Mutating a minibinder against an ascorbate-specific EIIA protein

The target is the EIIA component of an ascorbate-specific phosphotransferase system from Bacillales, possibly a single domain of it.

Target sequence: MGLIEFTTKNVELQVDAKDWEEAVRKSVSILEKNNHVNTEYVEHIIQNIDEYGPYILIHPGLAIPHSRPENGVNRIGFSLLTLSTPVYFSGSDNSVEVLISFSAVDNRNHLEIIKMIVDIVEHGLIEKLPDVHSIHELNELMEEVTFSE

Starting minibinder, 92 residues: MSNKRFLTKEELKEIQKEVYEYYKEKYGKEKADDMLPIFRLFNIIYSNFRENPSAFSAVDAFKGFVKKGYYTDIQVEILEAFIKKVEEKEKQ

Folding the sequences together gives this model.
Amino acid sequence: MGLIEFTTKNVELQVDAKDWEEAVRKSVSILEKNNHVNTEYVEHIIQNIDEYGPYILIHPGLAIPHSRPENGVNRIGFSLLTLSTPVYFSGSDNSVEVLISFSAVDNRNHLEIIKMIVDIVEHGLIEKLPDVHSIHELNELMEEVTFSE
Amino acid sequence: MSNKRFLTKEELKEIQKEVYEYYKEKYGKEKADDMLPIFRLFNIIYSNFRENPSAFSAVDAFKGFVKKGYYTDIQVEILEAFIKKVEEKEKQ
């Protein structure tokens, strides 16, 4: 699967963030600087969390910031951000150390990203990612874990 | 006193198999297969809520998650049927 490559363009490791909103904004800014999304995208994500609660918390340690294509998506995008210190969302006892932000322009993109996220979770990678400090270490971790189709 | 419970992994698997087979017959294998990663995502979300209870129900959180994603009309139909079966089972 050639959708996701881990490079310095879409990965930021051991990032400082004072709270969940800053963490989400930093994770989505990776998509913004790569022109995958417009600046309105993160505002829609923050608004949705305020209105509906933290729907992006799907697994201990992991948040997956995303919104609908009409909310400022230009093309398929994916970012990985890990935090040096965990953040907490209101109403959750789980801390977050890993943020995977994404954008999808159509259903096919959406399903491909969902499958990749599910694969990452099922392989136990979320628990290991906070200990990774470089792209080299990240690539070694990914090679050790089989991501076969 | 609560009127609903969390389903077991086996109960979820049984519902997912039932829904998958019904819609495989209705819309074909390819359309049913598109549901597999979505069912796996539901299992992850559901397990998180089972292990870390909150004011939100797992089903309600998943409904919000579906609205914030991008799904076809067929996928929404299948998800609504699946969610209804989960909700009915949670009350038993």

The site combined a helical face, running from the target's Asn107 to Glu122, with neighbouring loops bearing Tyr55, Ile58 and Arg68. The binder approached it mainly through its second and third helices and the loops after them. All structures and binding outcomes here were computed, not measured.

Trial 1 made F56L+T72G in two binder loops. Phe56 had rested on the target's Tyr52, Gly53 and Pro54, and Thr72 on its Asn107. Predicted binding was weaker. Leu56 found no stable contact and Gly72 only grazed Asn107, so lost packing at either spot could be responsible.

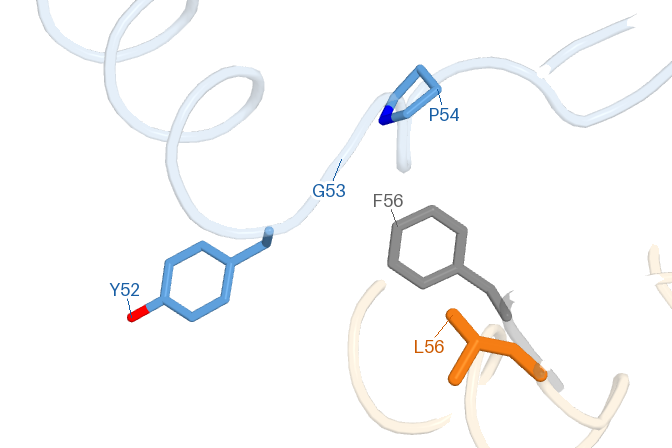
F56L beside the target's Tyr52, Gly53 and Pro54, with the old side chain gray, the new one orange and target residues blue. Only one of the repeated predictions is pictured each time, with dashes for its possible hydrogen bonds; the text goes by what most predictions agree on, which may be fewer bonds.

Trial 2 was R40V+Q75Y. Arg40, on helix 2, had formed salt bridges with the target's Asp119 and Glu122, while Gln75, on helix 4, hydrogen-bonded to its Asn107. The design was predicted to bind far more weakly. Val40 kept a contact with the target's Val118 but no salt bridges, and Tyr75 merely leaned on Asn107. Perhaps the ring was a poor substitute for an amide, though this pair could not separate the two losses.

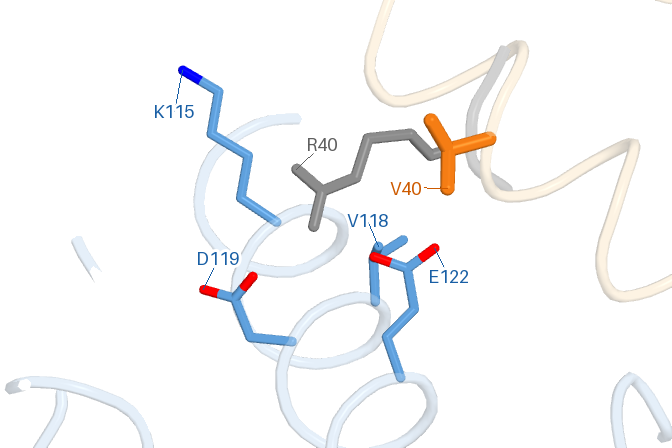
R40V with the target's Lys115, Val118, Asp119 and Glu122.

In trial 3, K67R+T72I, the old Lys67 on helix 3 had only brushed the target's Arg68, and Thr72 had lain against its Asn107. Predicted binding hardly moved, and the baseline stayed. Both replacements repeated those contacts, suggesting that position 72 did not need its hydroxyl.

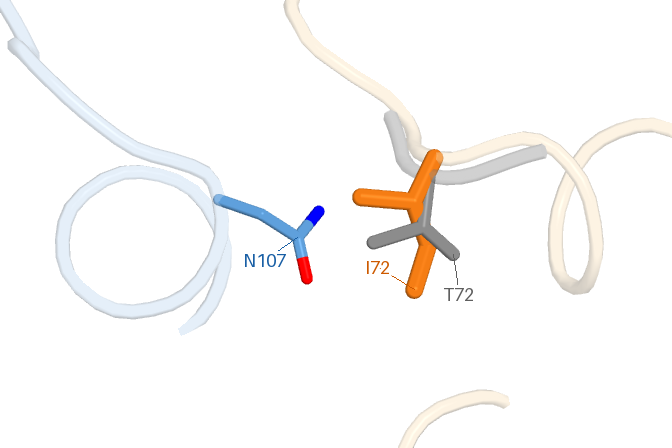
T72I next to the target's Asn107.

Trial 4 introduced D34A+I45T on helix 2, where Asp34 had touched the target's Leu111 and Ile45 its Ile58. This gave weaker predicted binding. Ala34 scarcely reached Leu111, and Thr45 put a polar group against the greasy Ile58. Either could have outweighed the packing gained elsewhere.

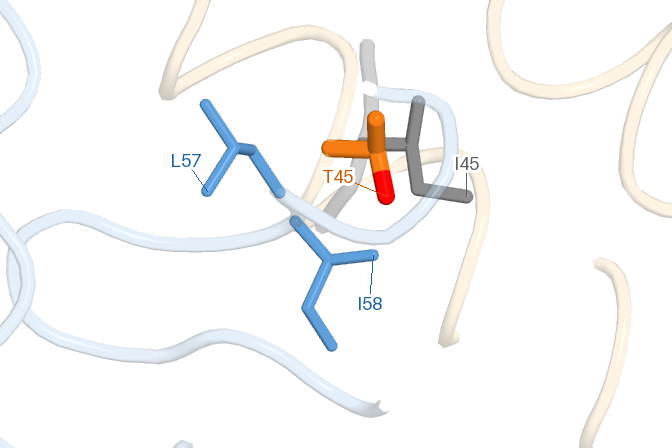
I45T near the target's Leu57 and Ile58.

Trial 5, D34Y+I44M, changed that same Leu111 neighbour along with Ile44, which sat among the target's Ile58, Val118 and Val121. Predicted binding was much weaker. Both new residues kept the same partners, so the contacts do not explain the drop.

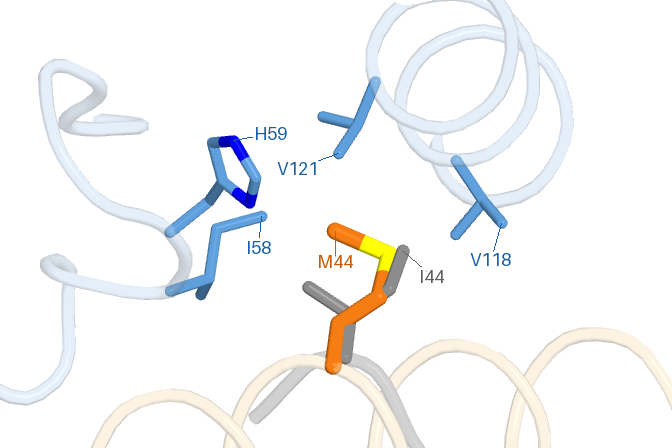
I44M among the target's Ile58, His59, Val118 and Val121.

Trial 6 combined K68L+Y71F. Lys68, on helix 3, had hydrogen-bonded to the target's Asn48 and lain along its Tyr52 and Tyr55; the loop residue Tyr71 had hydrogen-bonded to its His110. The variant was predicted to bind about as well as the baseline and was not kept. Leu68 preserved the packing, Phe71 met His110 and Ile114, and the binder's Lys67 picked up Tyr52. The lost hydrogen bonds were apparently replaceable.

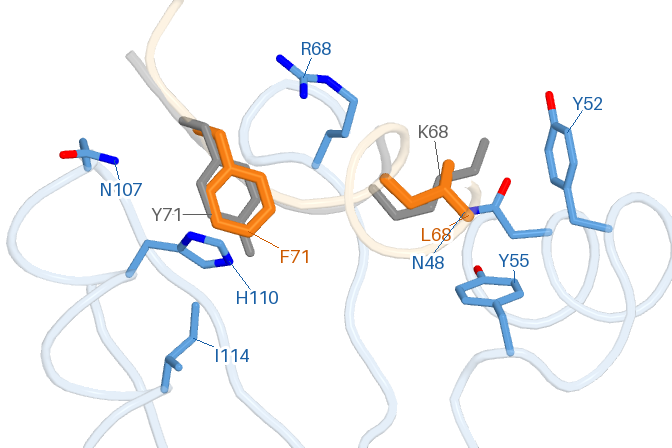
K68L+Y71F with the target's Asn48, Tyr52, Tyr55, Arg68, Asn107, His110 and Ile114.

Trial 7 made F49I+G64A, on helices 2 and 3, where neither original residue had a lasting target contact. Predicted binding was stronger, and this became the baseline. Ile49 still had no steady partner, and Ala64 just grazed the target's Tyr55. The contacts explain little; alanine may have steadied the helix, or the pair may have improved the binder's own packing.

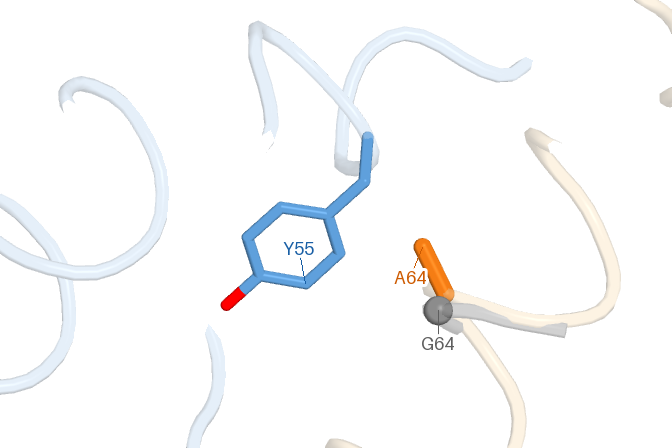
G64A beside the target's Tyr55.

Trial 8 was K68E+G69M. Lys68 had bridged the target's Asn48, Tyr52 and Tyr55, and the loop residue Gly69 had bonded through its backbone to the target's Arg68. Predicted binding was essentially unchanged, so the baseline stood. Glu68 hydrogen-bonded to the target's Asn48, Ser67 and Arg68 backbone, while Met69 reached its Phe102, His110 and Ile114. The binder's Tyr71 lost His110, however, so the methionine probably just traded one contact for another.

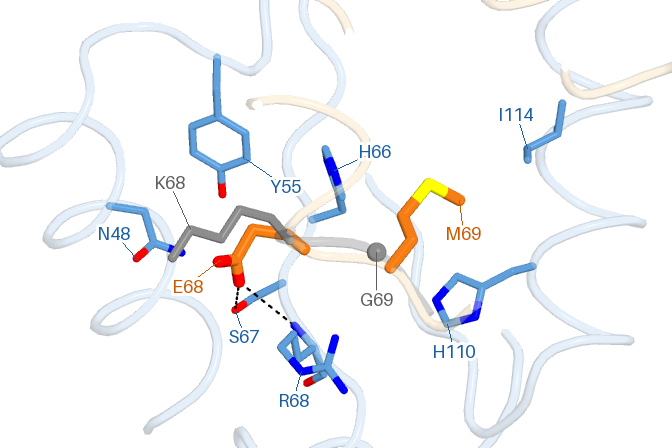
K68E+G69M with the target's Asn48, Tyr55, His66, Ser67, Arg68, His110 and Ile114.

Trial 9 tried N52Y+F65L. The binder's loop residue Asn52 had touched the target's Asn94, and Phe65, on helix 3, had nestled among its Tyr55, Ile58, Ile64, His66 and Ile114. The result was predicted to bind more weakly. The new tyrosine moved to the target's Pro60, and Leu65 retained only Tyr55. Leucine was plausibly too small for that largely hydrophobic hollow, although the tyrosine may share the blame.

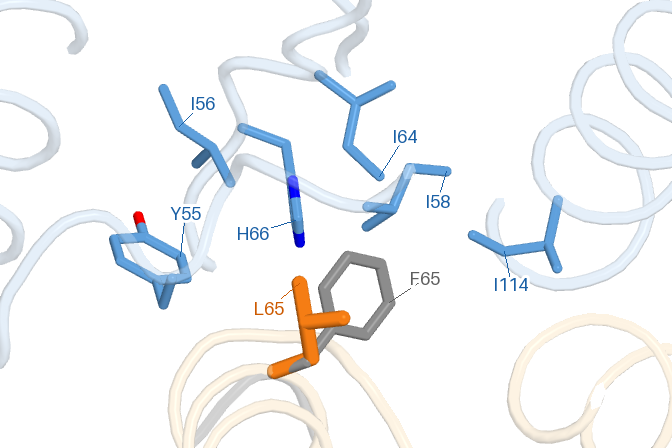
F65L among the target's Tyr55, Ile56, Ile58, Ile64, His66 and Ile114.

Trial 10, D34N+G69M, replaced the aspartate against the target's Leu111 and the glycine bonded to its Arg68. Predicted binding weakened. Asn34 still touched Leu111 and Met69 filled the same space as before, but the binder's Lys68 and Tyr71 lost hydrogen bonds. Since G69M had been tolerated alongside K68E, either Asn34 was costly or Glu68 had been compensating.

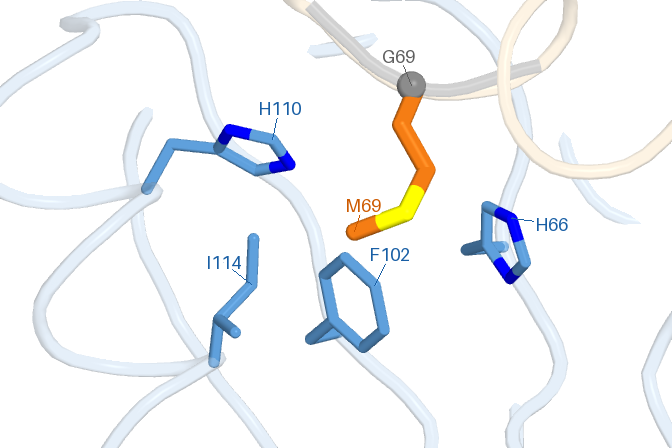
G69M near the target's His66, Phe102, His110 and Ile114.

Trial 11 placed L41W+N48I on helix 2. Leu41 had touched the target's Ile114, and the binder's Asn48 had lain along the target's Ile58, His59 and Pro60. Predicted binding was far weaker, and the complex could not be modelled with confidence. Tryptophan may have been too bulky, or isoleucine unsuited to a partly polar loop, but there were no reliable contacts to check.

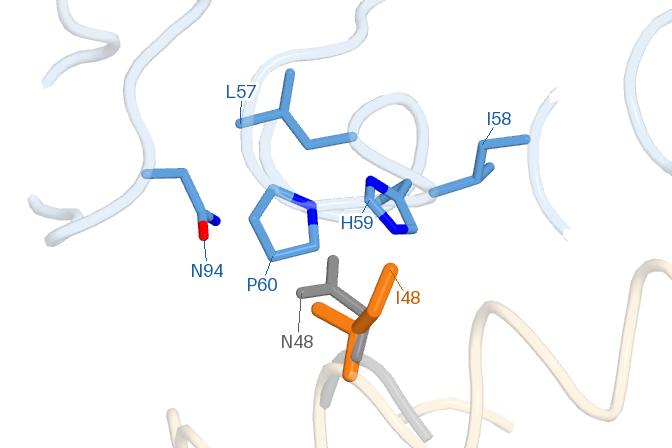
N48I with the target's Leu57, Ile58, His59, Pro60 and Asn94.

Trial 12 made A55P+F56I in the loop after helix 2. In this baseline, Ala55 had no consistent partner and Phe56 only skimmed the target's Tyr52. The design was predicted to bind more tightly, and both mutations were carried forward. Pro55 settled against the target's Pro54, Gly91 and Ser92, and Ile56 against its Gly53, Pro54 and Tyr55. The branched isoleucine seemed to fit where leucine had not, and proline may have stiffened the loop.

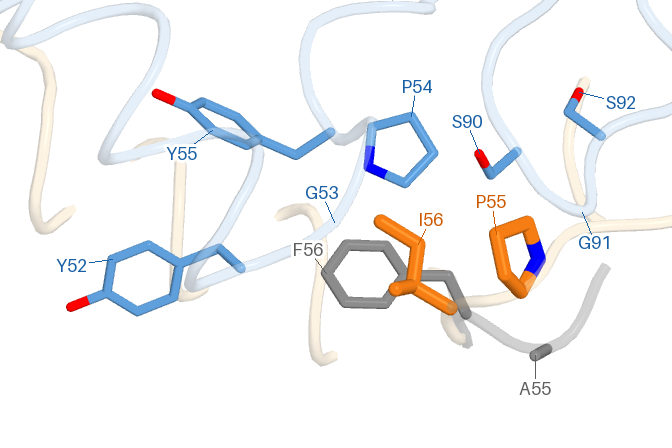
A55P+F56I with the target's Tyr52 to Tyr55 and Ser90 to Ser92.

Trial 13, R40S+P55A, removed the arginine paired with the target's Asp119 and Glu122 and reverted the proline beside its Pro54, Gly91 and Ser92. Predicted binding was about the same, leaving the baseline in place. Ser40 touched the target's Val118, and Ala55 formed a backbone hydrogen bond with Gly91. Unless the changes cancelled, neither the salt bridges nor the proline was essential. That points tentatively to Ile56 for the gain in trial 12, and to Tyr75 or valine itself for the loss in trial 2.

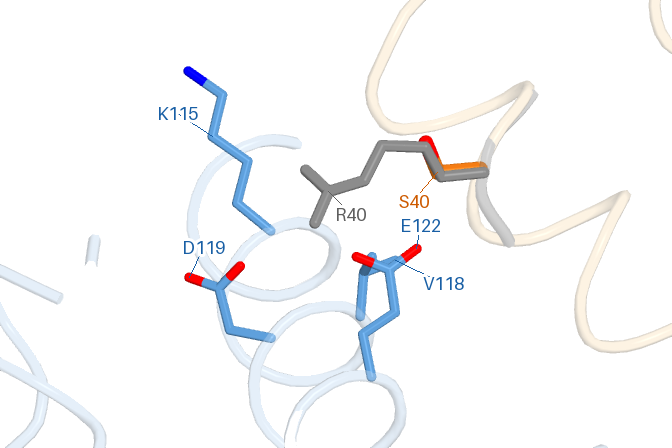
R40S with the target's Lys115, Val118, Asp119 and Glu122.

Trial 14 was G69L+T72Q, in the loop where Gly69 bonded to the target's Arg68 and Thr72 touched its Asn107. Weaker binding was predicted. Leu69 reached the target's Phe102, His110 and Ile114, and Gln72 stayed on Asn107, but the binder's Pro55, Ile56 and Lys68 each lost contacts. Filling that space may have nudged the binder out of position, though the glutamine cannot be excluded.

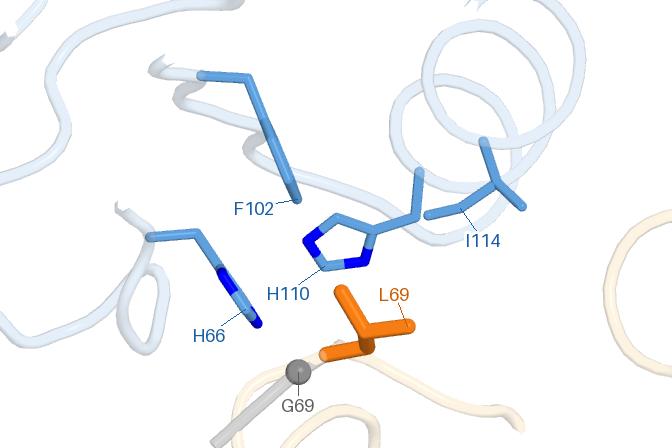
G69L near the target's His66, Phe102, His110 and Ile114.

Trial 15 made P53N+S54Y in the loop after helix 2. Pro53 had rested on the target's Asp93, and Ser54 had grazed its Gly91. The variant was predicted to bind more weakly. Asn53 hydrogen-bonded to Asp93, and Tyr54 to the backbone of the target's Tyr55 and Leu57, yet the binder's Ile56 let go of Gly53 and Pro54. The new bonds probably came at the expense of the loop's fit.

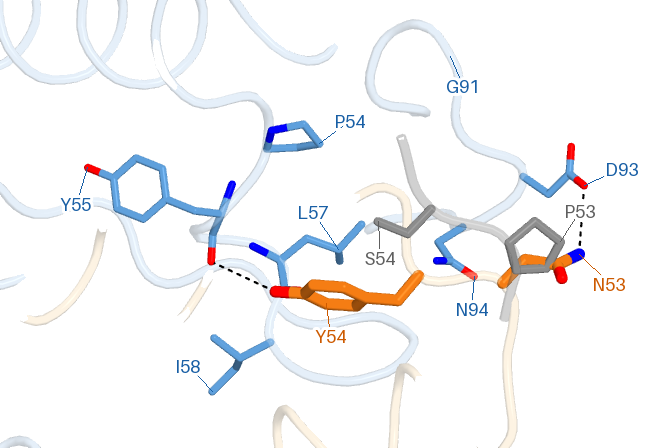
P53N+S54Y with the target's Pro54, Tyr55, Leu57, Ile58, Gly91, Asp93 and Asn94.

The best design came from trial 12 and carried F49I+A55P+F56I+G64A. It was predicted to bind far more tightly than the start, with a confidently modelled interface.

Its sequence: MSNKRFLTKEELKEIQKEVYEYYKEKYGKEKADDMLPIFRLFNIIYSNIRENPSPISAVDAFKAFVKKGYYTDIQVEILEAFIKKVEEKEKQ

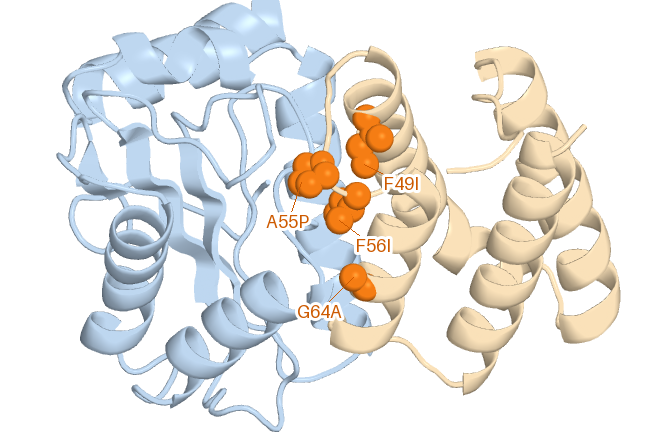
The final complex, with the target pale blue, the binder pale orange and the mutated side chains as orange spheres.

Because mutations came in pairs, each preference is provisional. The predictions favor a hydrophobic core of binder Leu41, Ile44, Ile45 and an aromatic Phe65 against the target's Ile58, Ile64, Ile114, Val118 and Val121. Around it they favor amides at binder position 48, along the target's Ile58 to Pro60, and at 75, facing its Asn107, with Asp34 retained beside its Leu111. They also favor isoleucine at binder position 56 against the target's Gly53 to Tyr55, and Ile49 together with Ala64. Charge at binder positions 40 and 68 looked negotiable, and larger residues at 69 brought no predicted gain. The things to avoid appear to be shrinking the core residues, forcing large rings in at 34, 41 or 75, and adding hydrogen bonds at the cost of existing packing.